# Fitting an antibody to a MerR family regulator

Let's begin with an arginine. It sits on a helix of our target, a MerR family transcriptional regulator, and offers two kinds of chemistry: a charged tip for salt bridges and hydrogen bonds, and a long stem for aromatic rings to lean on.

Here is the target: MGEGRLTIGELVARTGVGHRLLRHYEEQGLLAPERTAGGHRLYDPSAVEAVRRIRMLLDAGLPTRVIRQVVPCFDDAGARIDACVAGVLQAHVAALQQRMSDLAAQRSLALQLLPA

And here is our starting antibody Fv: VH: QVQLQQSDAELVKPGASVKISCKASGYTFTKFEMHWAKQKPEQGLEWIGYIQPQSGATKYNEKFKGKATLTADKSSSTAYMQLNSLTSEDSAVYFCKREPLAHWGQGTTLTVSS VL: DIQMTQSPASLSVSVGETVTITCRASENIDNELAWYQQKQGKSPQLLVYAAAHLADGVPSRFSGSGSGTQYSLKINSLQSEDFGSYYCQHTYDFPETFGGGTRLEIK

Predicted starting complex, target first:
């Protein structure tokens, strides 16, 4: 075992994220654990914060491929994205704003169809 | 000022291997992915794959699995691509590219001649 | 794999003209598309990311547009330094394929 490393069970305990979802994150390139000689996953202690960041970005509506590129770019305080990749997040915000506009237009059209 | 400095042009014989380097400066190497692309002269670009230097995560275009191996050395801020079992089809210019918000290396010309 | 069909393959235009280059994806790429300029003997340079966002330092005569499977790069008031090759690339799925390129020649 690597010193200071976490098993998948320890990562589950620290993050509250289940085994299958953590394995899914690995498949998507969001986590890259090492393997023991016996084939068991070992995670760097930084994986706890990485999992929390992944969850936050999923809640913000980001696709997993974008999350893969953004998670490494959190600032040292861990609350905000590094300025050098802010353009990626700005593009996502613009996409969300466009969807909101489209939905409002759809709602308006549906309201016009209601009986008087 | 993001810079990606690639190793010099290579002239090699068929069957050999080559290791192309891409030294990064002007940014935090471990925060960004390093992608690689192949371009034959006067032709289009092919995506080879990427490495995330912090995690060691890689993905490869299926066409290049077994041909290319991507590694990174965090201490020197340098990404590497090894190309094995070279043939004339591997003669090309190879680029490293930082993602997201692409910055490209200057390219490394590989010539495989019989 | 998602195929990117770029057109035209080449064109010859005069300084001051407006040029439009198109990329069609074989399936939806949800605006995950970049445009690059590559001058002869040089590496590509990013012009547009996320379909419509100009990279830092790119002149405003360049603009990107499109959605779904259809995307365009427009160059207004072409300048002599704009000649070269242009490529699109999707970043939606692996492999992240490029369009075949457009060679832009100045008359």
């Amino acid at each position: 075992m690597g010193e200071g490393r976490l098993t998948i069970g320890e990562l589950v305990a620290r993050t509250g994220v289940g085994h299958r979802l953590l394995r899914h994150y690995e498949e998507q390139g969001l986590l890259a654990p090492e393997r023991t000689a016996g084939g068991h996953r070992l995670y760097d202690p930084s994986a706890v914060e990485a999992v929390r960041r992944i969850r936050m970005l999923l809640d913000a509506g980001l696709p997993t491929r974008v999350i893969r590129q953004v998670v490494p770019c959190f600032d040292d305080a861990g609350a905000r994205i590094d300025a050098c990749v802010a353009g990626v997040l700005q593009a996502h915000v613009a996409a969300l704003q466009q969807r909101m506009s489209d939905l409002a237009a759809q709602r308006s059209l549906a309201l016009q169809l209601l009986p008087a | 000022q993001v810079q990606l400095q690639q190793s010099d042009a290579e002239l090699v014989k068929p069957g050999a291997s080559v290791k192309i380097s891409c030294k990064a400066s002007g940014y935090t190497f471990t925060k960004f992915e390093m992608h690689w692309a192949k371009q034959k002269p006067e032709q289009g670009l092919e995506w080879i794959g990427y490495i995330q230097p912090q995690s060691g995560a890689t993905k490869y275009n299926e066409k290049f699995k077994g041909k290319a191996t991507l590694t990174a050395d965090k201490s020197s801020s340098t990404a590497y691509m090894q190309l094995n079992s070279l043939t004339s089809e591997d003669s090309a210019v190879y680029f490293c590219k930082r993602e997201p918000l692409a910055h490209w290396g200057q390219g490394t010309t590989l010539t495989v001649s019989s | 794999d998602i195929q990117m069909t770029q057109s035209p393959a080449s064109l010859s235009v005069s300084v001051g003209e407006t040029v439009t280059i198109t990329c069609r994806a074989s399936e939806n790429i949800d605006n995950e598309l970049a445009w690059y300029q590559q001058k002869q003997g040089k590496s590509p340079q990013l012009l547009v990311y996320a379909a419509a966002h100009l990279a830092d330092g790119v002149p405003s005569r360049f603009s990107g547009s499109g959605s779904g499977t259809q995307y365009s790069l427009k160059i207004n008031s072409l300048q002599s330094e704009d000649f070269g090759s242009y490529y699109c690339q999707h970043t939606y799925d692996f492999p992240e394929t490029f369009g075949g390129g457009t060679r832009l020649e100045i008359k």

Every structure and binding change you will meet is computed, with nothing measured at the bench. Numbering runs sequentially along each chain.

Our arginine is target R68. Heavy-chain E33 pairs with its charge, heavy-chain Y50 hydrogen-bonds to it, and light-chain F94 rests against it. Nearby, heavy-chain F32, P100 and L101 cover a nonpolar patch including target C73, C84, V85 and V88. Each round modifies the working design, meaning the best so far.

## Round 1

In silico, heavy-chain H35S + heavy-chain A57G + light-chain D93N should sharply lower affinity. The original residues only graze the target, near R68 and Q69, G29 and A32, and R65 respectively. The variant cannot be placed reliably, and those faint contacts don't explain why. We keep the starting design.

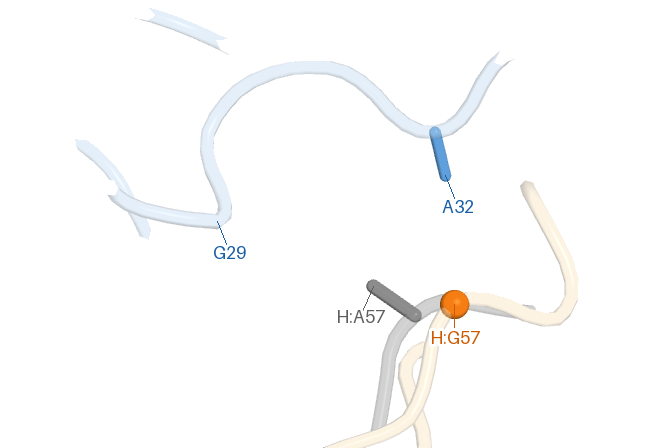
Heavy-chain A57G beside target G29 and A32, with the old side chain gray, the new one orange and target residues blue. The close-ups each come from a single predicted structure, whose polar contacts are dashed; the description keeps to bonds found in a majority of the models.

## Round 2

The predicted effect on affinity of light-chain A50G + Y92F + D93S is detrimental. Light-chain A50 and D93 barely reach the target, and light-chain Y92 bonds to target R65 through its backbone, which phenylalanine also has. Without a trustworthy new pose, the cause stays open.

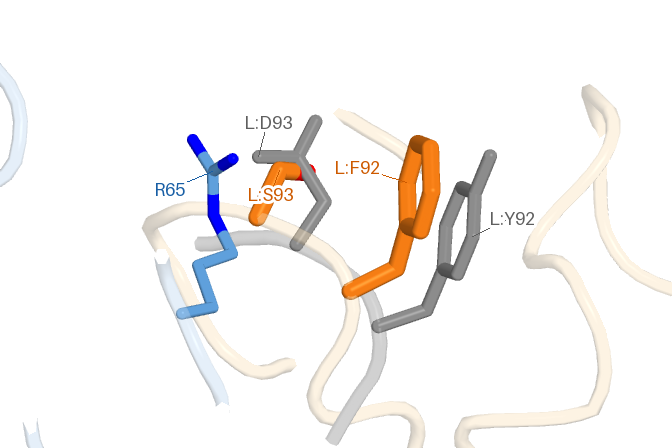
Light-chain Y92F + D93S beside target R65.

## Round 3

With heavy-chain K31M + heavy-chain Y50T + light-chain T91Y, the binder's modelled hold is much weaker. No convincing pose emerges. Methionine cannot reproduce the lysine's salt bridge to target D82, and threonine lacks the tyrosine's reach toward target R68. Either loss could matter, as could the added light-chain bulk.

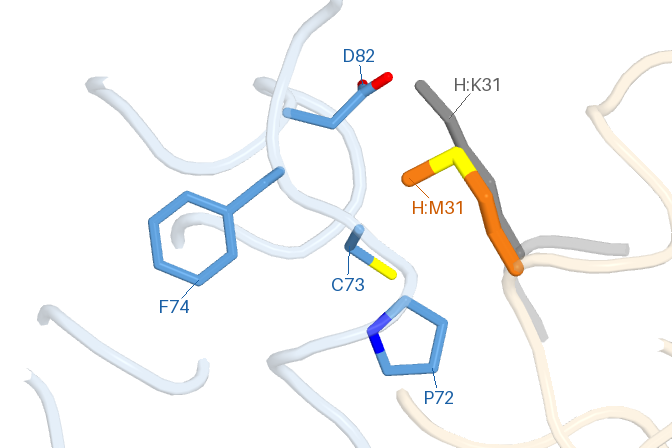
Heavy-chain K31M, laid onto the earlier pose, with target P72, C73, F74 and D82.

## Round 4

The variant heavy-chain S55A + heavy-chain L101K + light-chain A52S badly underperforms the working design in predicted binding. Of the replaced residues, only the CDR-H3 leucine makes real contact, against target V88. A charge on that greasy patch is a plausible culprit, though the new pose is uncertain and the swap is never tested alone.

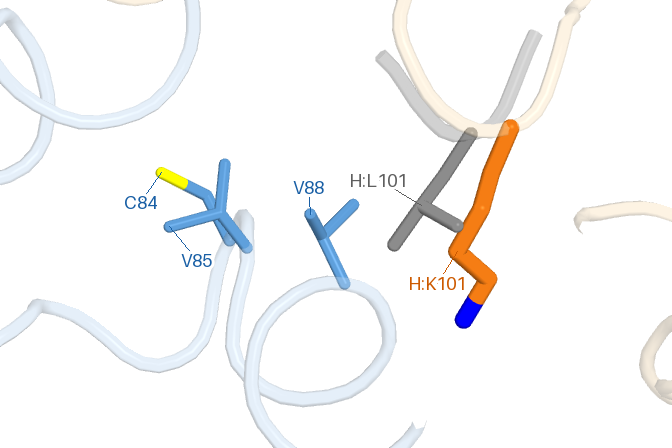
Heavy-chain L101K with target C84, V85 and V88.

## Round 5

Next comes light-chain E96W; relative to the working design, predicted binding improves. In CDR-L3, the glutamate only brushes target R68, and the tryptophan only brushes R68 and Q69. The clearer changes lie elsewhere. Light-chain D30 gains a salt bridge to target R65, and light-chain E32 settles against that arginine. Meanwhile, hydrogen bonds from heavy-chain K59 to target E27 and light-chain Y92 to target R65 disappear.

Perhaps a ring suits this spot, near where the antibody's chains meet, better than a charge does. We carry the swap forward.

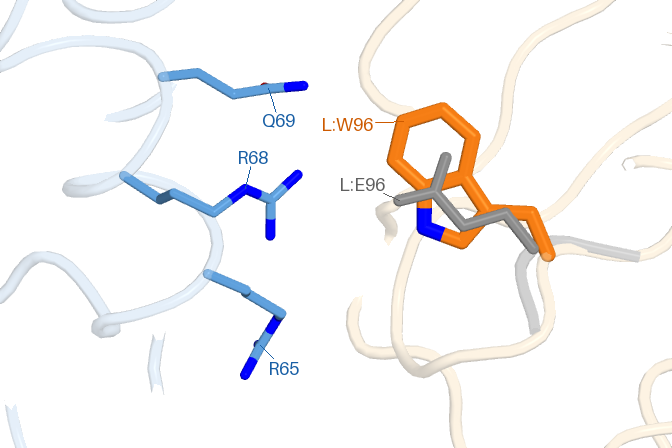
Light-chain E96W with target R65, R68 and Q69.

## Round 6

In silico, light-chain N31Y should lower affinity. Neither asparagine nor tyrosine makes a lasting target contact from this CDR-L1 position, so the contacts offer no explanation. The working design stays as it is.

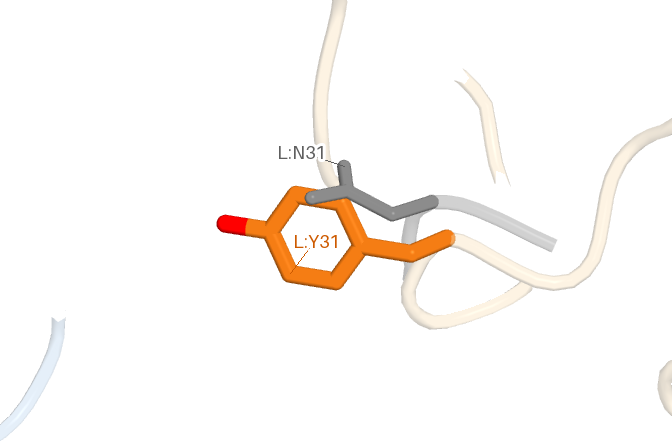
Light-chain N31Y, with no target residue close enough to draw.

## Round 7

The expected effect on affinity of heavy-chain Y50F + heavy-chain S55A + light-chain Y49N is strongly detrimental. Phenylalanine still leans on target R68 but has no hydroxyl for the hydrogen bond. Asparagine gives up the light-chain tyrosine's packing against target G87, and heavy-chain E33 stops packing against target Q69. The alanine, like the serine, just skims target A32, so the tyrosine swaps are the likelier causes.

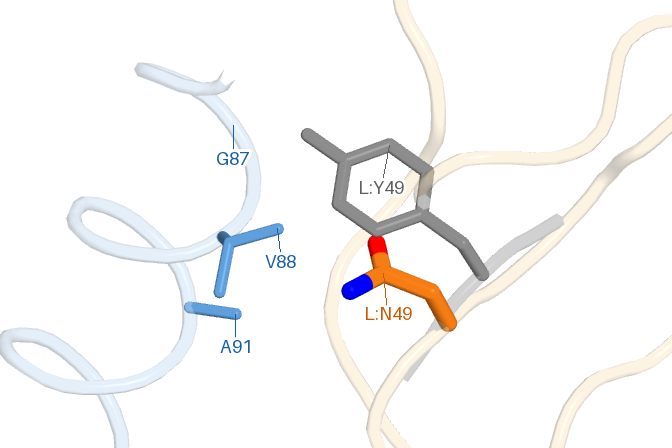
Light-chain Y49N with target G87, V88 and A91.

## Round 8

With heavy-chain F32Y + heavy-chain E33Q + light-chain D30W, the computed hold is far weaker. We have no dependable pose, but consider the charges removed: the glutamate pairs with target R68, and the aspartate with target R65. Leaving both arginines without those partners is probably costly.

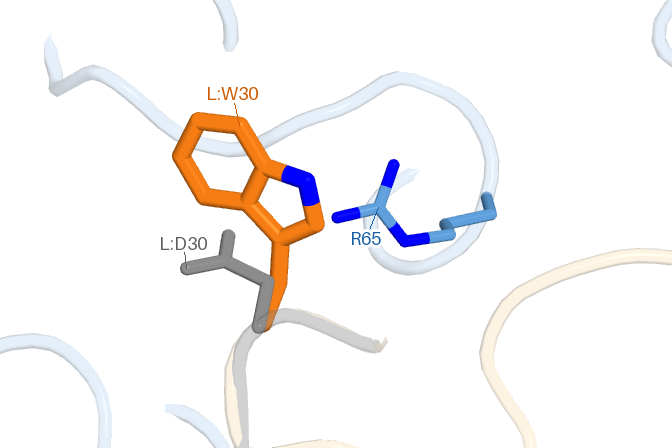
Light-chain D30W, laid onto the earlier pose, with target R65.

## Round 9

The variant heavy-chain K31L + heavy-chain H35S + light-chain Y92D falls far short of the working design in predicted binding. Leucine cannot form the lysine's salt bridge to target D82, and aspartate removes a ring lying against target R65. The histidine only grazes target Q69. With the pose unresolved, we cannot divide the blame.

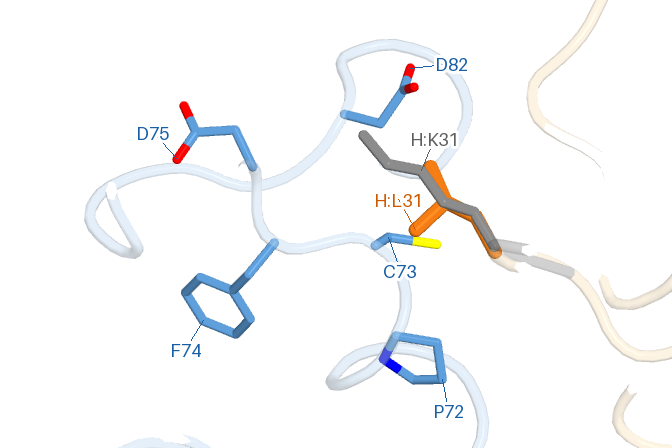
Heavy-chain K31L, laid onto the earlier pose, with target P72, C73, F74, D75 and D82.

## Round 10

Now take heavy-chain F32Y + light-chain D30E + light-chain Y49A; predicted binding deteriorates severely, and no reliable pose appears. The first swap adds a hydroxyl to a ring touching target C73, C84 and V85. The second lengthens the acid paired with target R65, and the third strips the ring from target G87. Any of these might disturb the fit.

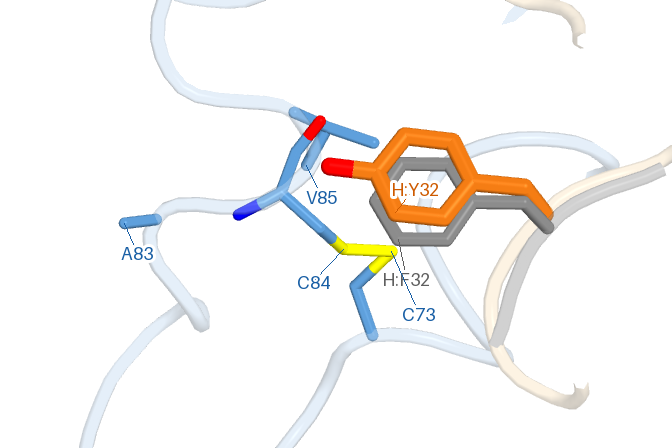
Heavy-chain F32Y with target C73, A83, C84 and V85.

## Round 11

In silico, light-chain Y92W should reduce affinity. Both rings lie against target R65, so the larger one finds no new partner, and the contacts don't reveal why it fares worse. Our working design still carries only light-chain E96W.

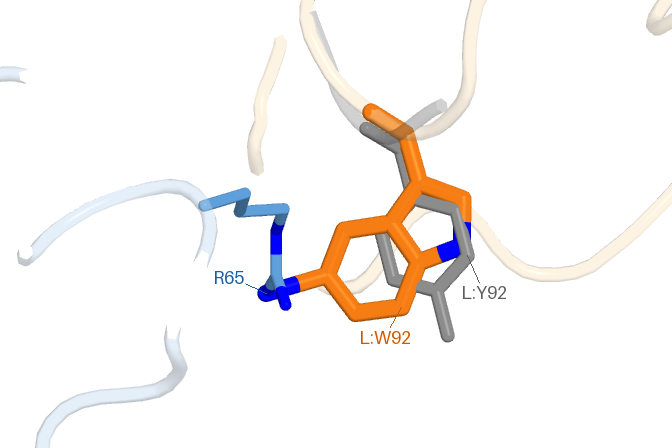
Light-chain Y92W beside target R65.

## Round 12

The predicted effect on affinity of light-chain N31Y + E32T + Y92W is beneficial. The pose shifts. Light-chain Y31, at a previously idle position, now lies against target A91, H92 and A95 and hydrogen-bonds to the histidine. Light-chain W92 covers target P63 as well as R65. The threonine surrenders the glutamate's salt bridge to target R65 and only brushes V66 and Q69.

Across the interface, heavy-chain Q52 and Q54 reach target A32, heavy-chain F32 trades target C84 for P72, and heavy-chain K31 lets go of target C73 and D82.

Remember that each aromatic swap loses on its own. The smaller threonine may permit a pose that uses both rings, but it is never tested alone, so credit belongs to the combination. All three swaps go forward.

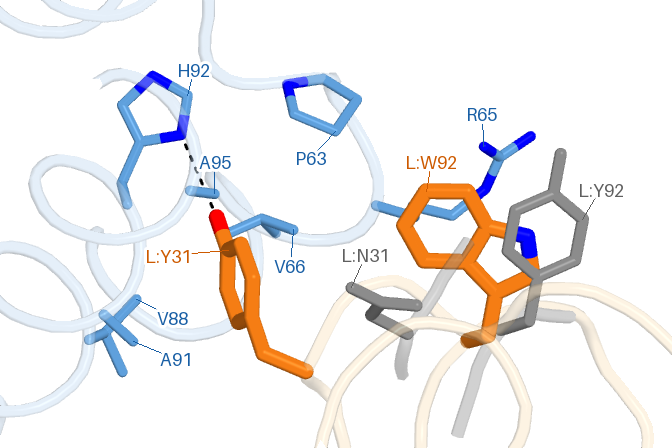
Light-chain N31Y + Y92W with target P63, R65, V66, V88, A91, H92 and A95.

## Round 13

With heavy-chain E33D + heavy-chain Q52E + light-chain Y49Q, the modelled hold is much weaker. Both new acids form salt bridges to target R68, yet that is not enough. Glutamine barely reaches the helix where the tyrosine covers target G87 and V88 and bonds to the backbone. Heavy-chain contacts with target A32 and E34 also fall away, including the salt bridge from heavy-chain K74. These losses may outweigh the extra charge pairing.

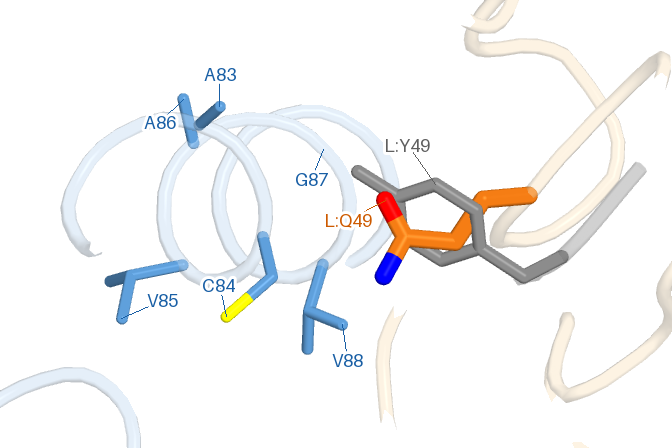
Light-chain Y49Q beside target A83 through V88.

## Round 14

The variant heavy-chain S55P + heavy-chain P100A + light-chain D93N greatly underperforms the working design in computed binding. The new proline keeps contact with target A32. In CDR-H3, however, alanine loses the old proline's fit against target Q69, P72 and V85, and in CDR-L3 asparagine loses the salt bridge to target R65. Heavy-chain Y50 also drops its hydrogen bond to target R68. A new backbone bond from light-chain W92 to target R65 apparently cannot compensate.

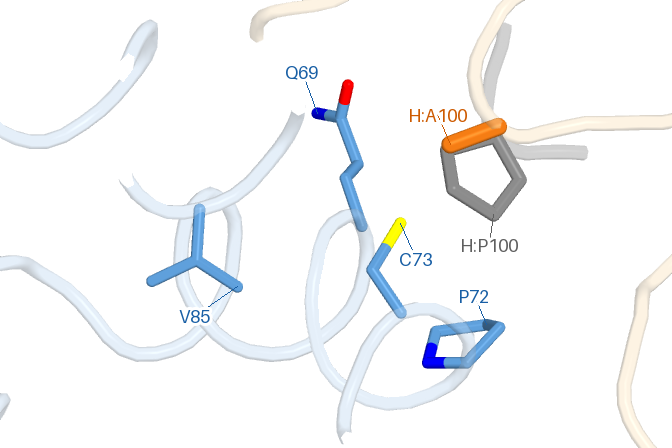
Heavy-chain P100A with target Q69, P72, C73 and V85.

## Round 15

Consider heavy-chain Y50Q + heavy-chain Q54Y + light-chain H53T; predicted binding deteriorates steeply. The glutamine loses touch with target R68, while the new tyrosine merely preserves contact with target A32 and E34. Threonine still touches target G87 but lacks the histidine's hydrogen bonds to G87 and Q90. Light-chain Y49 loses its own bond to target G87, so the damage probably involves both chains.

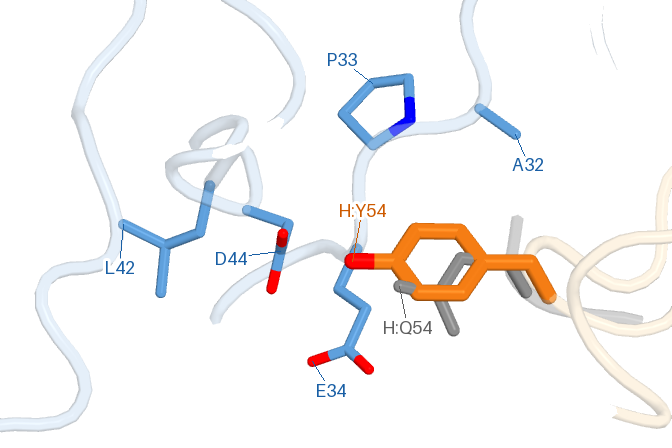
Heavy-chain Q54Y with target A32, P33, E34, L42 and D44.

## What this target wants

The best design comes from round 12, carries light-chain N31Y + E32T + Y92W + E96W, and is predicted to bind far better than the start.

Here is its sequence: VH: QVQLQQSDAELVKPGASVKISCKASGYTFTKFEMHWAKQKPEQGLEWIGYIQPQSGATKYNEKFKGKATLTADKSSSTAYMQLNSLTSEDSAVYFCKREPLAHWGQGTTLTVSS VL: DIQMTQSPASLSVSVGETVTITCRASENIDYTLAWYQQKQGKSPQLLVYAAAHLADGVPSRFSGSGSGTQYSLKINSLQSEDFGSYYCQHTWDFPWTFGGGTRLEIK

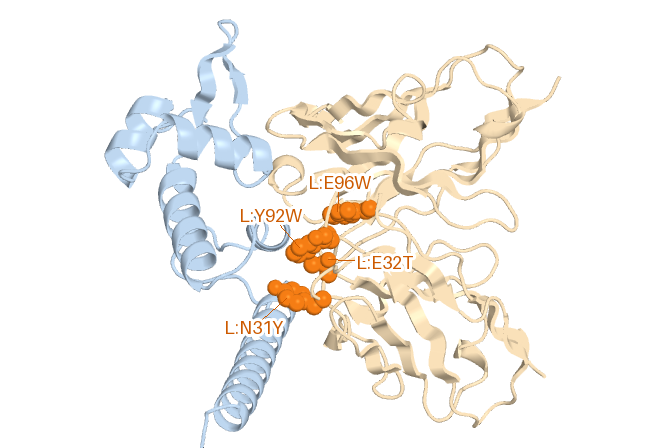
The final complex, with the target pale blue, the binder pale orange and side chains that differ from the start as orange spheres.

So, back to our arginine. The predictions favor meeting target R68 with an acid and aromatic rings: heavy-chain E33, heavy-chain Y50 with its hydroxyl, and light-chain F94. Target R65 gets similar treatment from light-chain D93 and W92.

Along the target helix from G87 to A95, they favor rings that also hydrogen-bond, namely light-chain Y31, Y49 and H53. The patch around target P72, C84 and V85 takes nonpolar side chains, heavy-chain F32, P100 and L101. At light-chain position 96, tryptophan is preferred to glutamate, the only gain traced to a single swap.

The predictions discourage neutralizing the acids facing the arginines, trimming the contacting tyrosines, or putting charge on the nonpolar patch, though those warnings come from grouped swaps. And they favor light-chain Y31 and W92 together with the small T32, so avoid judging either ring apart from its neighbors.